Substitutions in an antibody Fv against an Aspergillus zinc ribbon protein

The target is a GRF-like zinc ribbon domain-containing protein from Aspergillus: MDPTSPHWAIRKAPRCLTCGSETRHRRTSRNNPNGNAGRPLYECTNSKCLKFSCFGDMRGVLMENPACNCSSLLHSRLQIAGRDRQYPRALHYTCAVGRCSYFSYLTNERDEKIIYTDPILAPAEMARRGL

The starting Fv, numbered sequentially along each chain: VH: QVQLVQSGAEVKKPGASVKVSCKASGYTFTNSVISWVRQAPGQGLEWMGVIKVDGTTRYAQKLQGRVTMTTDTSTSTAYMELRSLRSDDTAVYYCARRFFVGMDVWGQGTTVTVSS VL: DIQMTQSPSSLSASVGDRVTITCRASEDIDITLSWYQQKPGKAPKLLIYAIDFLHTGVPSRFSGSGSGTDFTLTISSLQPEDFATYYCQQTYDGSTFGQGTKLEIK

Here is the predicted structure of the unmutated complex.
Amino acid sequence: MDPTSPHWAIRKAPRCLTCGSETRHRRTSRNNPNGNAGRPLYECTNSKCLKFSCFGDMRGVLMENPACNCSSLLHSRLQIAGRDRQYPRALHYTCAVGRCSYFSYLTNERDEKIIYTDPILAPAEMARRGL
Amino acid sequence: QVQLVQSGAEVKKPGASVKVSCKASGYTFTNSVISWVRQAPGQGLEWMGVIKVDGTTRYAQKLQGRVTMTTDTSTSTAYMELRSLRSDDTAVYYCARRFFVGMDVWGQGTTVTVSS
Amino acid sequence: DIQMTQSPSSLSASVGDRVTITCRASEDIDITLSWYQQKPGKAPKLLIYAIDFLHTGVPSRFSGSGSGTDFTLTISSLQPEDFATYYCQQTYDGSTFGQGTKLEIK
């Protein structure tokens, strides 16, 4: 299996951490400008919620990432925060499988958030960079 | 290059304790997740527990109360201590580094023999 | 605890054979299934993680498949160095190994 391919790896849909509803398989728009075009994901089915749960691939799941808080202690997923988040383009870790609310910003030695400032590349190239 | 090197073989009497070390090299230990697995002679693999470097642990229910796992970040070393030893604790004890859902690098094993 | 049951417990095969080993979990373990090879006197070696991801340096004749509770390790053309004991493992909730499958030369 090629880890840079945008295929489904995570097959068990998590429950939405916000409202407890089922999540469903979706893919990010082909026009996504953030390096996630066509990327598999789980999204809440509750029409009053519709929150993103997790990506469904292995992008950003690296050995050096801290483990999340779920019972499996899985290595978390490294992601780039979207433009609508509190700190746009900030690098952060989240639960790779959507089973817990683990979240942590990457910081430098001065405790400053690391912001992704390089060009956003095609999904396969972003994946090769561990994002 | 990436290695887990374990302490040497131990011979113990029933009721004693054993502490096995697992020194990591060739990678950054800071976010490491280390599992411990044992194998009695002629038997299969038995998971004992797992520790994050931050001290968070999960132990096999069978061993809860008898096992303690710790780390020392300054020496990149994980430890497993098993107390109140019995003869059926005789086994080879392995440490292994977690990679996502699997264990990609294993120590060479430490034989612990418990006999009167 | 999640039980992992391997089948068969032992298997005899010849060099060049296609070999299939199965593993069943007592509940859905999602992608948290890994396969290991162990030779006598040696530590286990990771072959496959997350059902079907081939670990670095593992020959392409090894493959994994399955989902949910039913998983399969396949060796497409058995080589002399493949005679060993094979284990599956779940890491969905704590961890449990299967009881092992000993693969012997016929």

Every structure here, and every gain, loss or tie, is a computed estimate rather than a measurement.

1. Against the target, the light-chain G94L variant is predicted to outperform the starting design. In CDR-L3, the glycine only grazes target Ser71, whereas leucine rests against it and adds a hydrogen bond through its own backbone. Heavy-chain Arg58 also gains contacts with target Asn69 and Leu73, so leucine may help seat this target loop. This becomes our template.

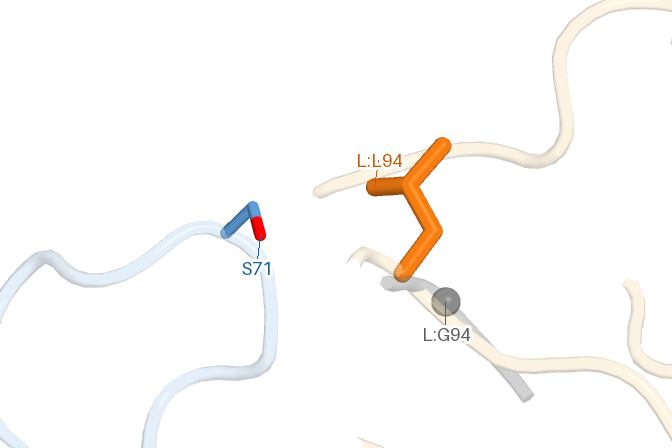
Light-chain G94L beside target Ser71, with the old side chain gray, the new one orange and the target blue. The close-ups each come from a single predicted structure, whose polar contacts are dashed; the text counts only contacts that most of the models share.

2. Grafting heavy-chain F100I and light-chain Y92L onto the template loosens its predicted grip. In CDR-H3, isoleucine keeps target Val61 and trades Met1 for Leu62. In CDR-L3, leucine still touches target Arg99 but loses tyrosine's hydrogen bonds to Lys12 and Arg99. Two aromatic rings go at once, so we cannot apportion the loss. We keep the template.

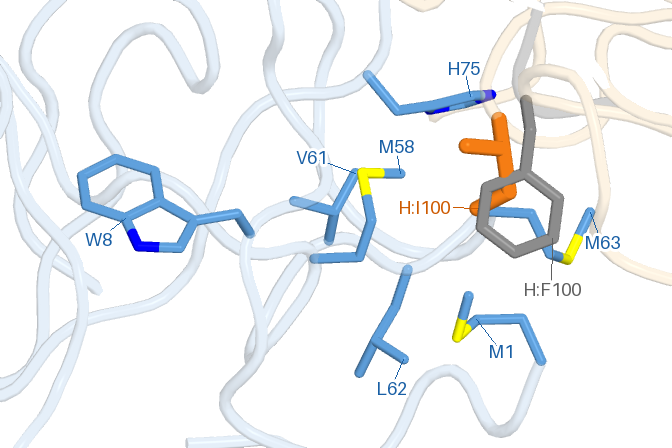
Heavy-chain F100I near target Met1, Val61 and Leu62.

3. Computed for light-chain D28A with A50V: weaker binding. In CDR-L1, Asp28 touches and hydrogen-bonds to target Lys12, while alanine finds no lasting partner. In CDR-L2, position 50 shifts from target Trp8 to Ala9. Removing an acid beside a lysine is plausibly costly, though the valine could also contribute. Neither is kept.

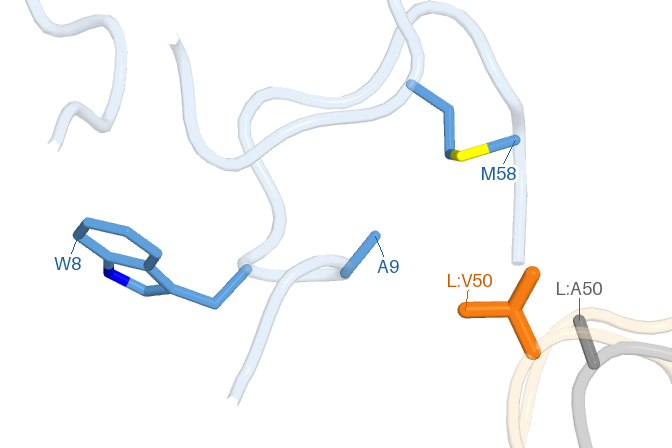
Light-chain A50V near target Trp8 and Ala9.

4. Once light-chain D93Y is introduced, the modelled interaction weakens. This CDR-L3 aspartate hydrogen-bonds to target Ser71, and tyrosine merely leans against it. A short polar side chain seems to suit the serine better, even though the variant gains a salt bridge between light-chain Asp52 and target Arg11. Aspartate stays.

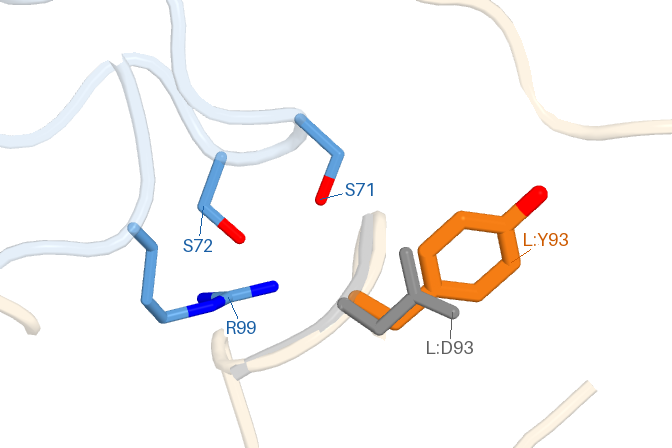
Light-chain D93Y with target Ser71, Ser72 and Arg99.

5. The light-chain T91F variant is predicted to perform better than the template. Both residues at this CDR-L3 position make the same backbone hydrogen bond to target Ser72, so direct contacts do not explain the gain. The ring may support the neighboring heavy-chain loops, since heavy-chain Phe99 now reaches target Val61 and Leu62. T91F joins the template.

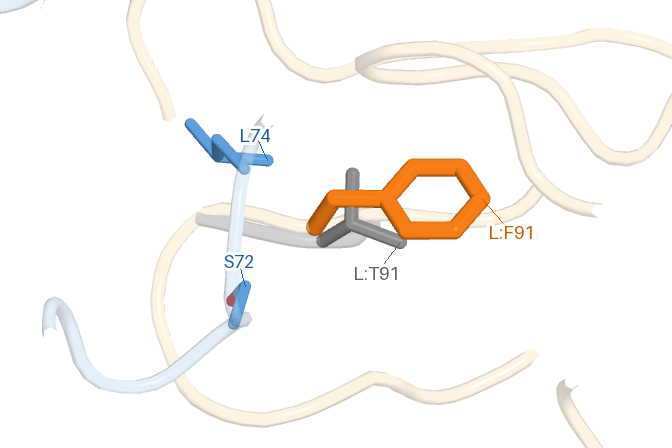
Light-chain T91F near target Ser72 and Leu74.

6. Grafting on light-chain D30E is expected to loosen the grip. In CDR-L1, aspartate hydrogen-bonds to the backbone of target Arg11 and Lys12, whereas glutamate only lies against Lys12. The charge is unchanged, so the extra methylene probably carries the carboxylate out of position. We retain aspartate.

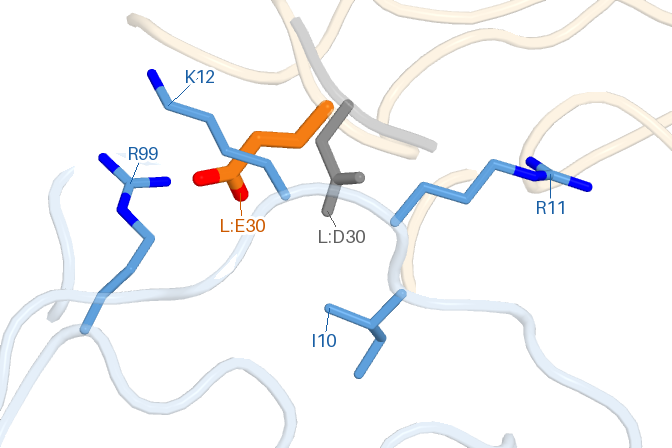
Light-chain D30E beside target Arg11 and Lys12.

7. For heavy-chain R98M, we compute weaker binding. This CDR-H3 arginine hydrogen-bonds to the backbone of target Ser72 and Leu73. Methionine is also long, but it has no side-chain donor and only brushes target Met63 and His75. The polar tip appears to matter, and arginine stays.

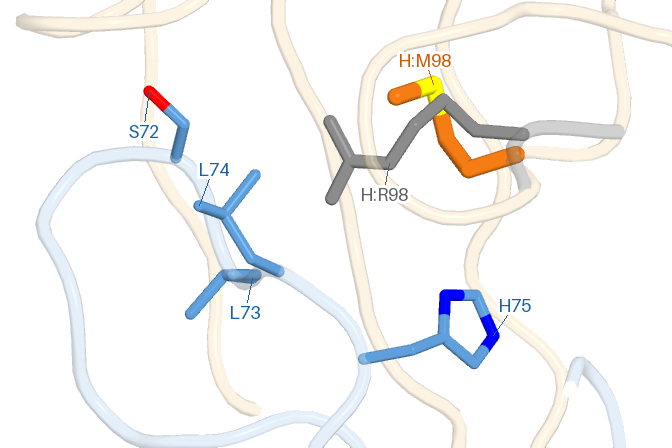
Heavy-chain R98M near target Ser72, Leu73 and His75.

8. Once light-chain Y92W and L94Q enter CDR-L3, the predicted interaction weakens. Tryptophan stays against target Arg99 and gains backbone hydrogen bonds to Ser71 and Ser72, but loses tyrosine's bonds to Lys12 and Arg99. Glutamine keeps leucine's backbone bond to target Ser72 and drops the one to Ser71. Either could be responsible, and we keep neither.

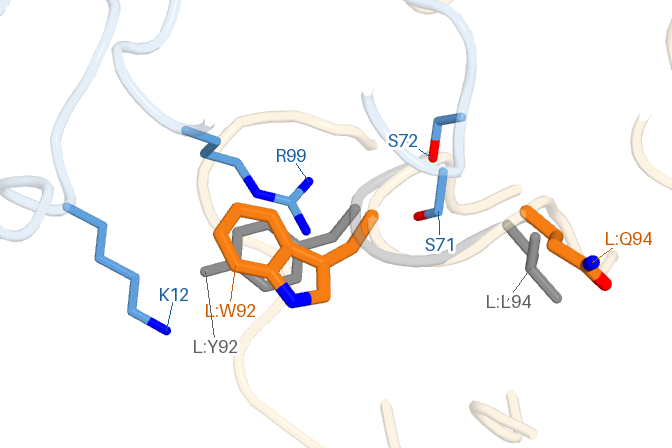
Light-chain Y92W and L94Q with target Lys12, Ser71, Ser72 and Arg99.

9. The variant combining light-chain I31F and F53I is predicted to outperform the template. In CDR-L1, position 31 leaves target Ala9 and Arg11 and sets its new ring against Trp8, Met58 and Val97. In CDR-L2, position 53 keeps target His7 and exchanges Met1 for Trp8. Heavy-chain Phe100 reaches that tryptophan too. Enclosing it in nonpolar side chains is a likely benefit, but the credit belongs to the pair, and both enter the template.

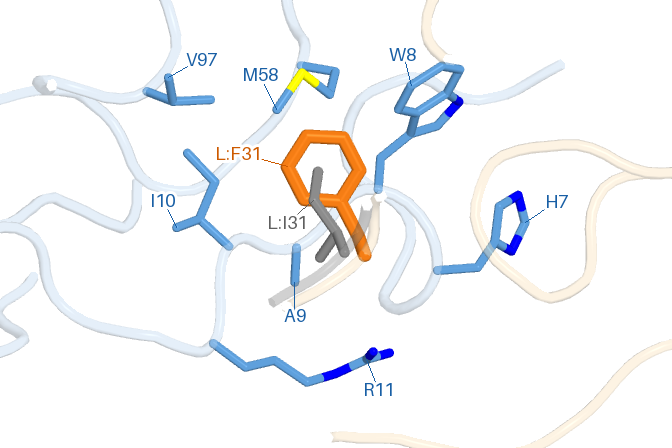
Light-chain I31F with target Trp8, Met58 and Val97.

10. Grafting on heavy-chain N31Y and F100W leaves the predicted grip about the same. In CDR-H1, tyrosine keeps contact with target Asn65 and Pro66 but loses asparagine's hydrogen bond to the Glu64 backbone. In CDR-H3, tryptophan holds target Val61 and Met63, giving up Met1, Trp8 and Leu62 for Met58 and Leu74. The effects may cancel, or both may be small. The template stands.

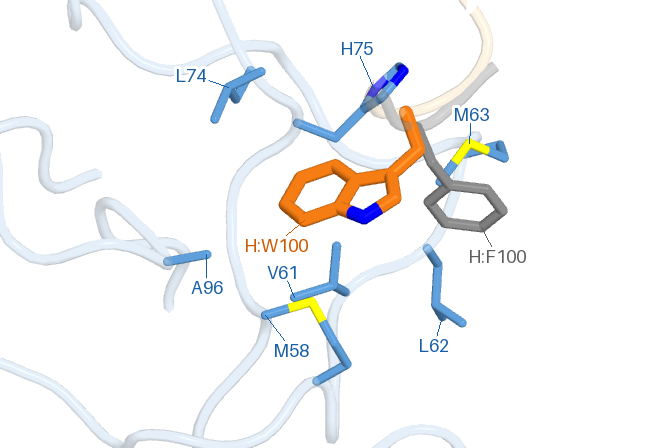
Heavy-chain F100W among target Met58, Val61, Met63, Leu74 and His75.

11. Computed for light-chain L94P: much weaker binding. The leucine backbone hydrogen-bonds to target Ser71 and Ser72, while proline scarcely meets either. Proline lacks an amide hydrogen and constrains the backbone, which probably disrupts this part of CDR-L3. Leucine stays.

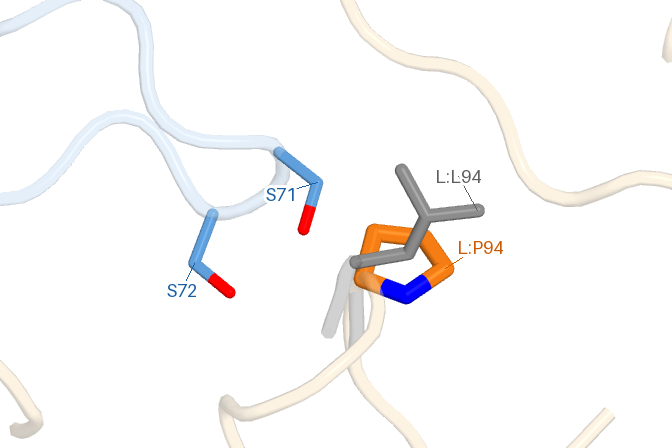
Light-chain L94P beside target Ser71 and Ser72.

12. Once light-chain F91Y is introduced, the modelled interaction weakens. The backbone hydrogen bond to target Ser72 survives, but heavy-chain Phe100 loses target Leu62 and Met63. The direct contact offers no explanation, though an added hydroxyl might disturb the packing beside CDR-H3. We keep phenylalanine.

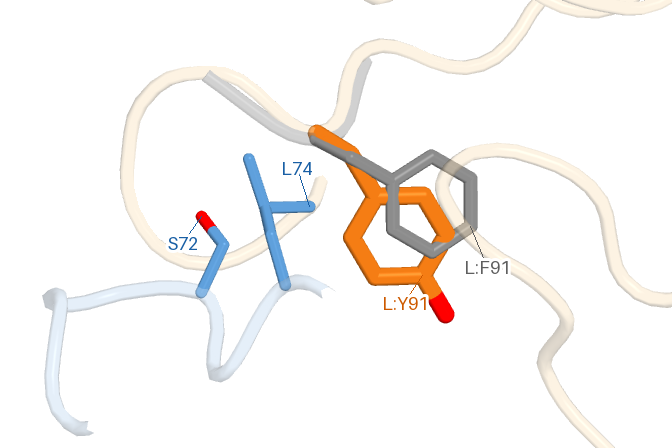
Light-chain F91Y near target Ser72 and Leu74.

13. The variant with heavy-chain R58I and light-chain L94T is predicted to perform far worse than the template. In CDR-H2, isoleucine still touches target Ser71 and Leu73 but cannot replace arginine's hydrogen bond to the Asn69 backbone. Threonine loses leucine's backbone bonds to target Ser71 and Ser72. Both chains thus slacken on the same target loop, though we cannot separate their contributions. Neither substitution is kept.

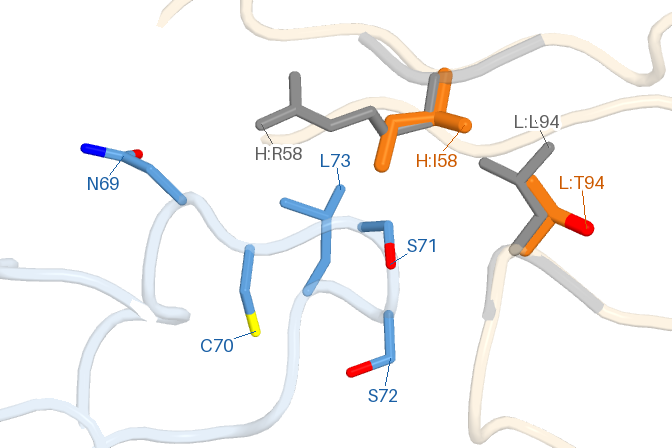
Heavy-chain R58I and light-chain L94T along target Asn69 to Leu73.

14. Grafting on light-chain I53M leaves the computed grip essentially unchanged. Methionine keeps isoleucine's contact with target Trp8 and swaps His7 for Met1. This CDR-L2 site seems to accept either nonpolar side chain, and the template retains isoleucine.

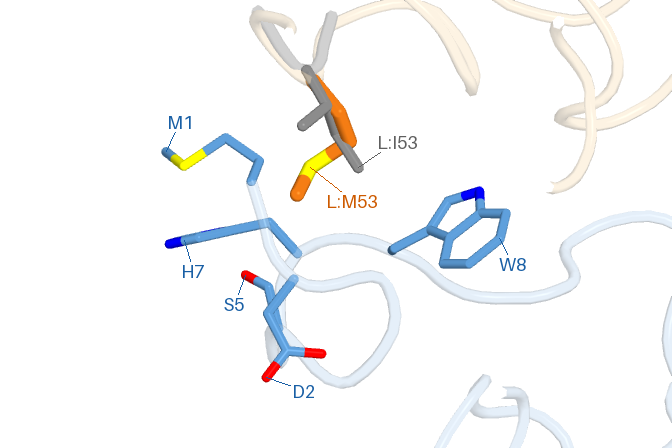
Light-chain I53M near target Met1, His7 and Trp8.

The best design overall is variant 9, which carries light-chain G94L, T91F, I31F and F53I and is predicted to bind far better than the starting Fv.

Its sequence is: VH: QVQLVQSGAEVKKPGASVKVSCKASGYTFTNSVISWVRQAPGQGLEWMGVIKVDGTTRYAQKLQGRVTMTTDTSTSTAYMELRSLRSDDTAVYYCARRFFVGMDVWGQGTTVTVSS VL: DIQMTQSPSSLSASVGDRVTITCRASEDIDFTLSWYQQKPGKAPKLLIYAIDILHTGVPSRFSGSGSGTDFTLTISSLQPEDFATYYCQQFYDLSTFGQGTKLEIK

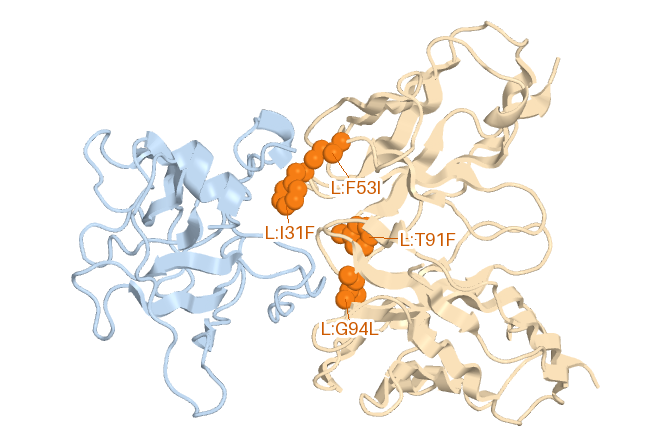
The final complex, with the target pale blue, the binder pale orange and the substituted side chains as orange spheres.

So what does this target want? Along its loop from Asn69 to Leu73, the predictions favor hydrogen bonds: from arginines at heavy-chain 58 and 98, aspartate at light-chain 93, and the backbone of light-chain 91 and 94. Of the residues tried at those last positions, phenylalanine at 91 and leucine at 94 fare best.

Around target Trp8, Met58 and Val61 to Met63, they favor nonpolar packing, with aromatic rings at light-chain 31 and heavy-chain 100, and isoleucine or methionine at light-chain 53. Beside target Arg11, Lys12 and Arg99, they favor aspartates at light-chain 28 and 30 and tyrosine at light-chain 92.

They argue against trading these hydrogen-bonding side chains for nonpolar ones, and especially against proline at light-chain 94 or the pairing of heavy-chain R58I with light-chain L94T. Even conservative changes deserve care, since one extra methylene at light-chain 30 or one hydroxyl at light-chain 91 lowers the predicted affinity.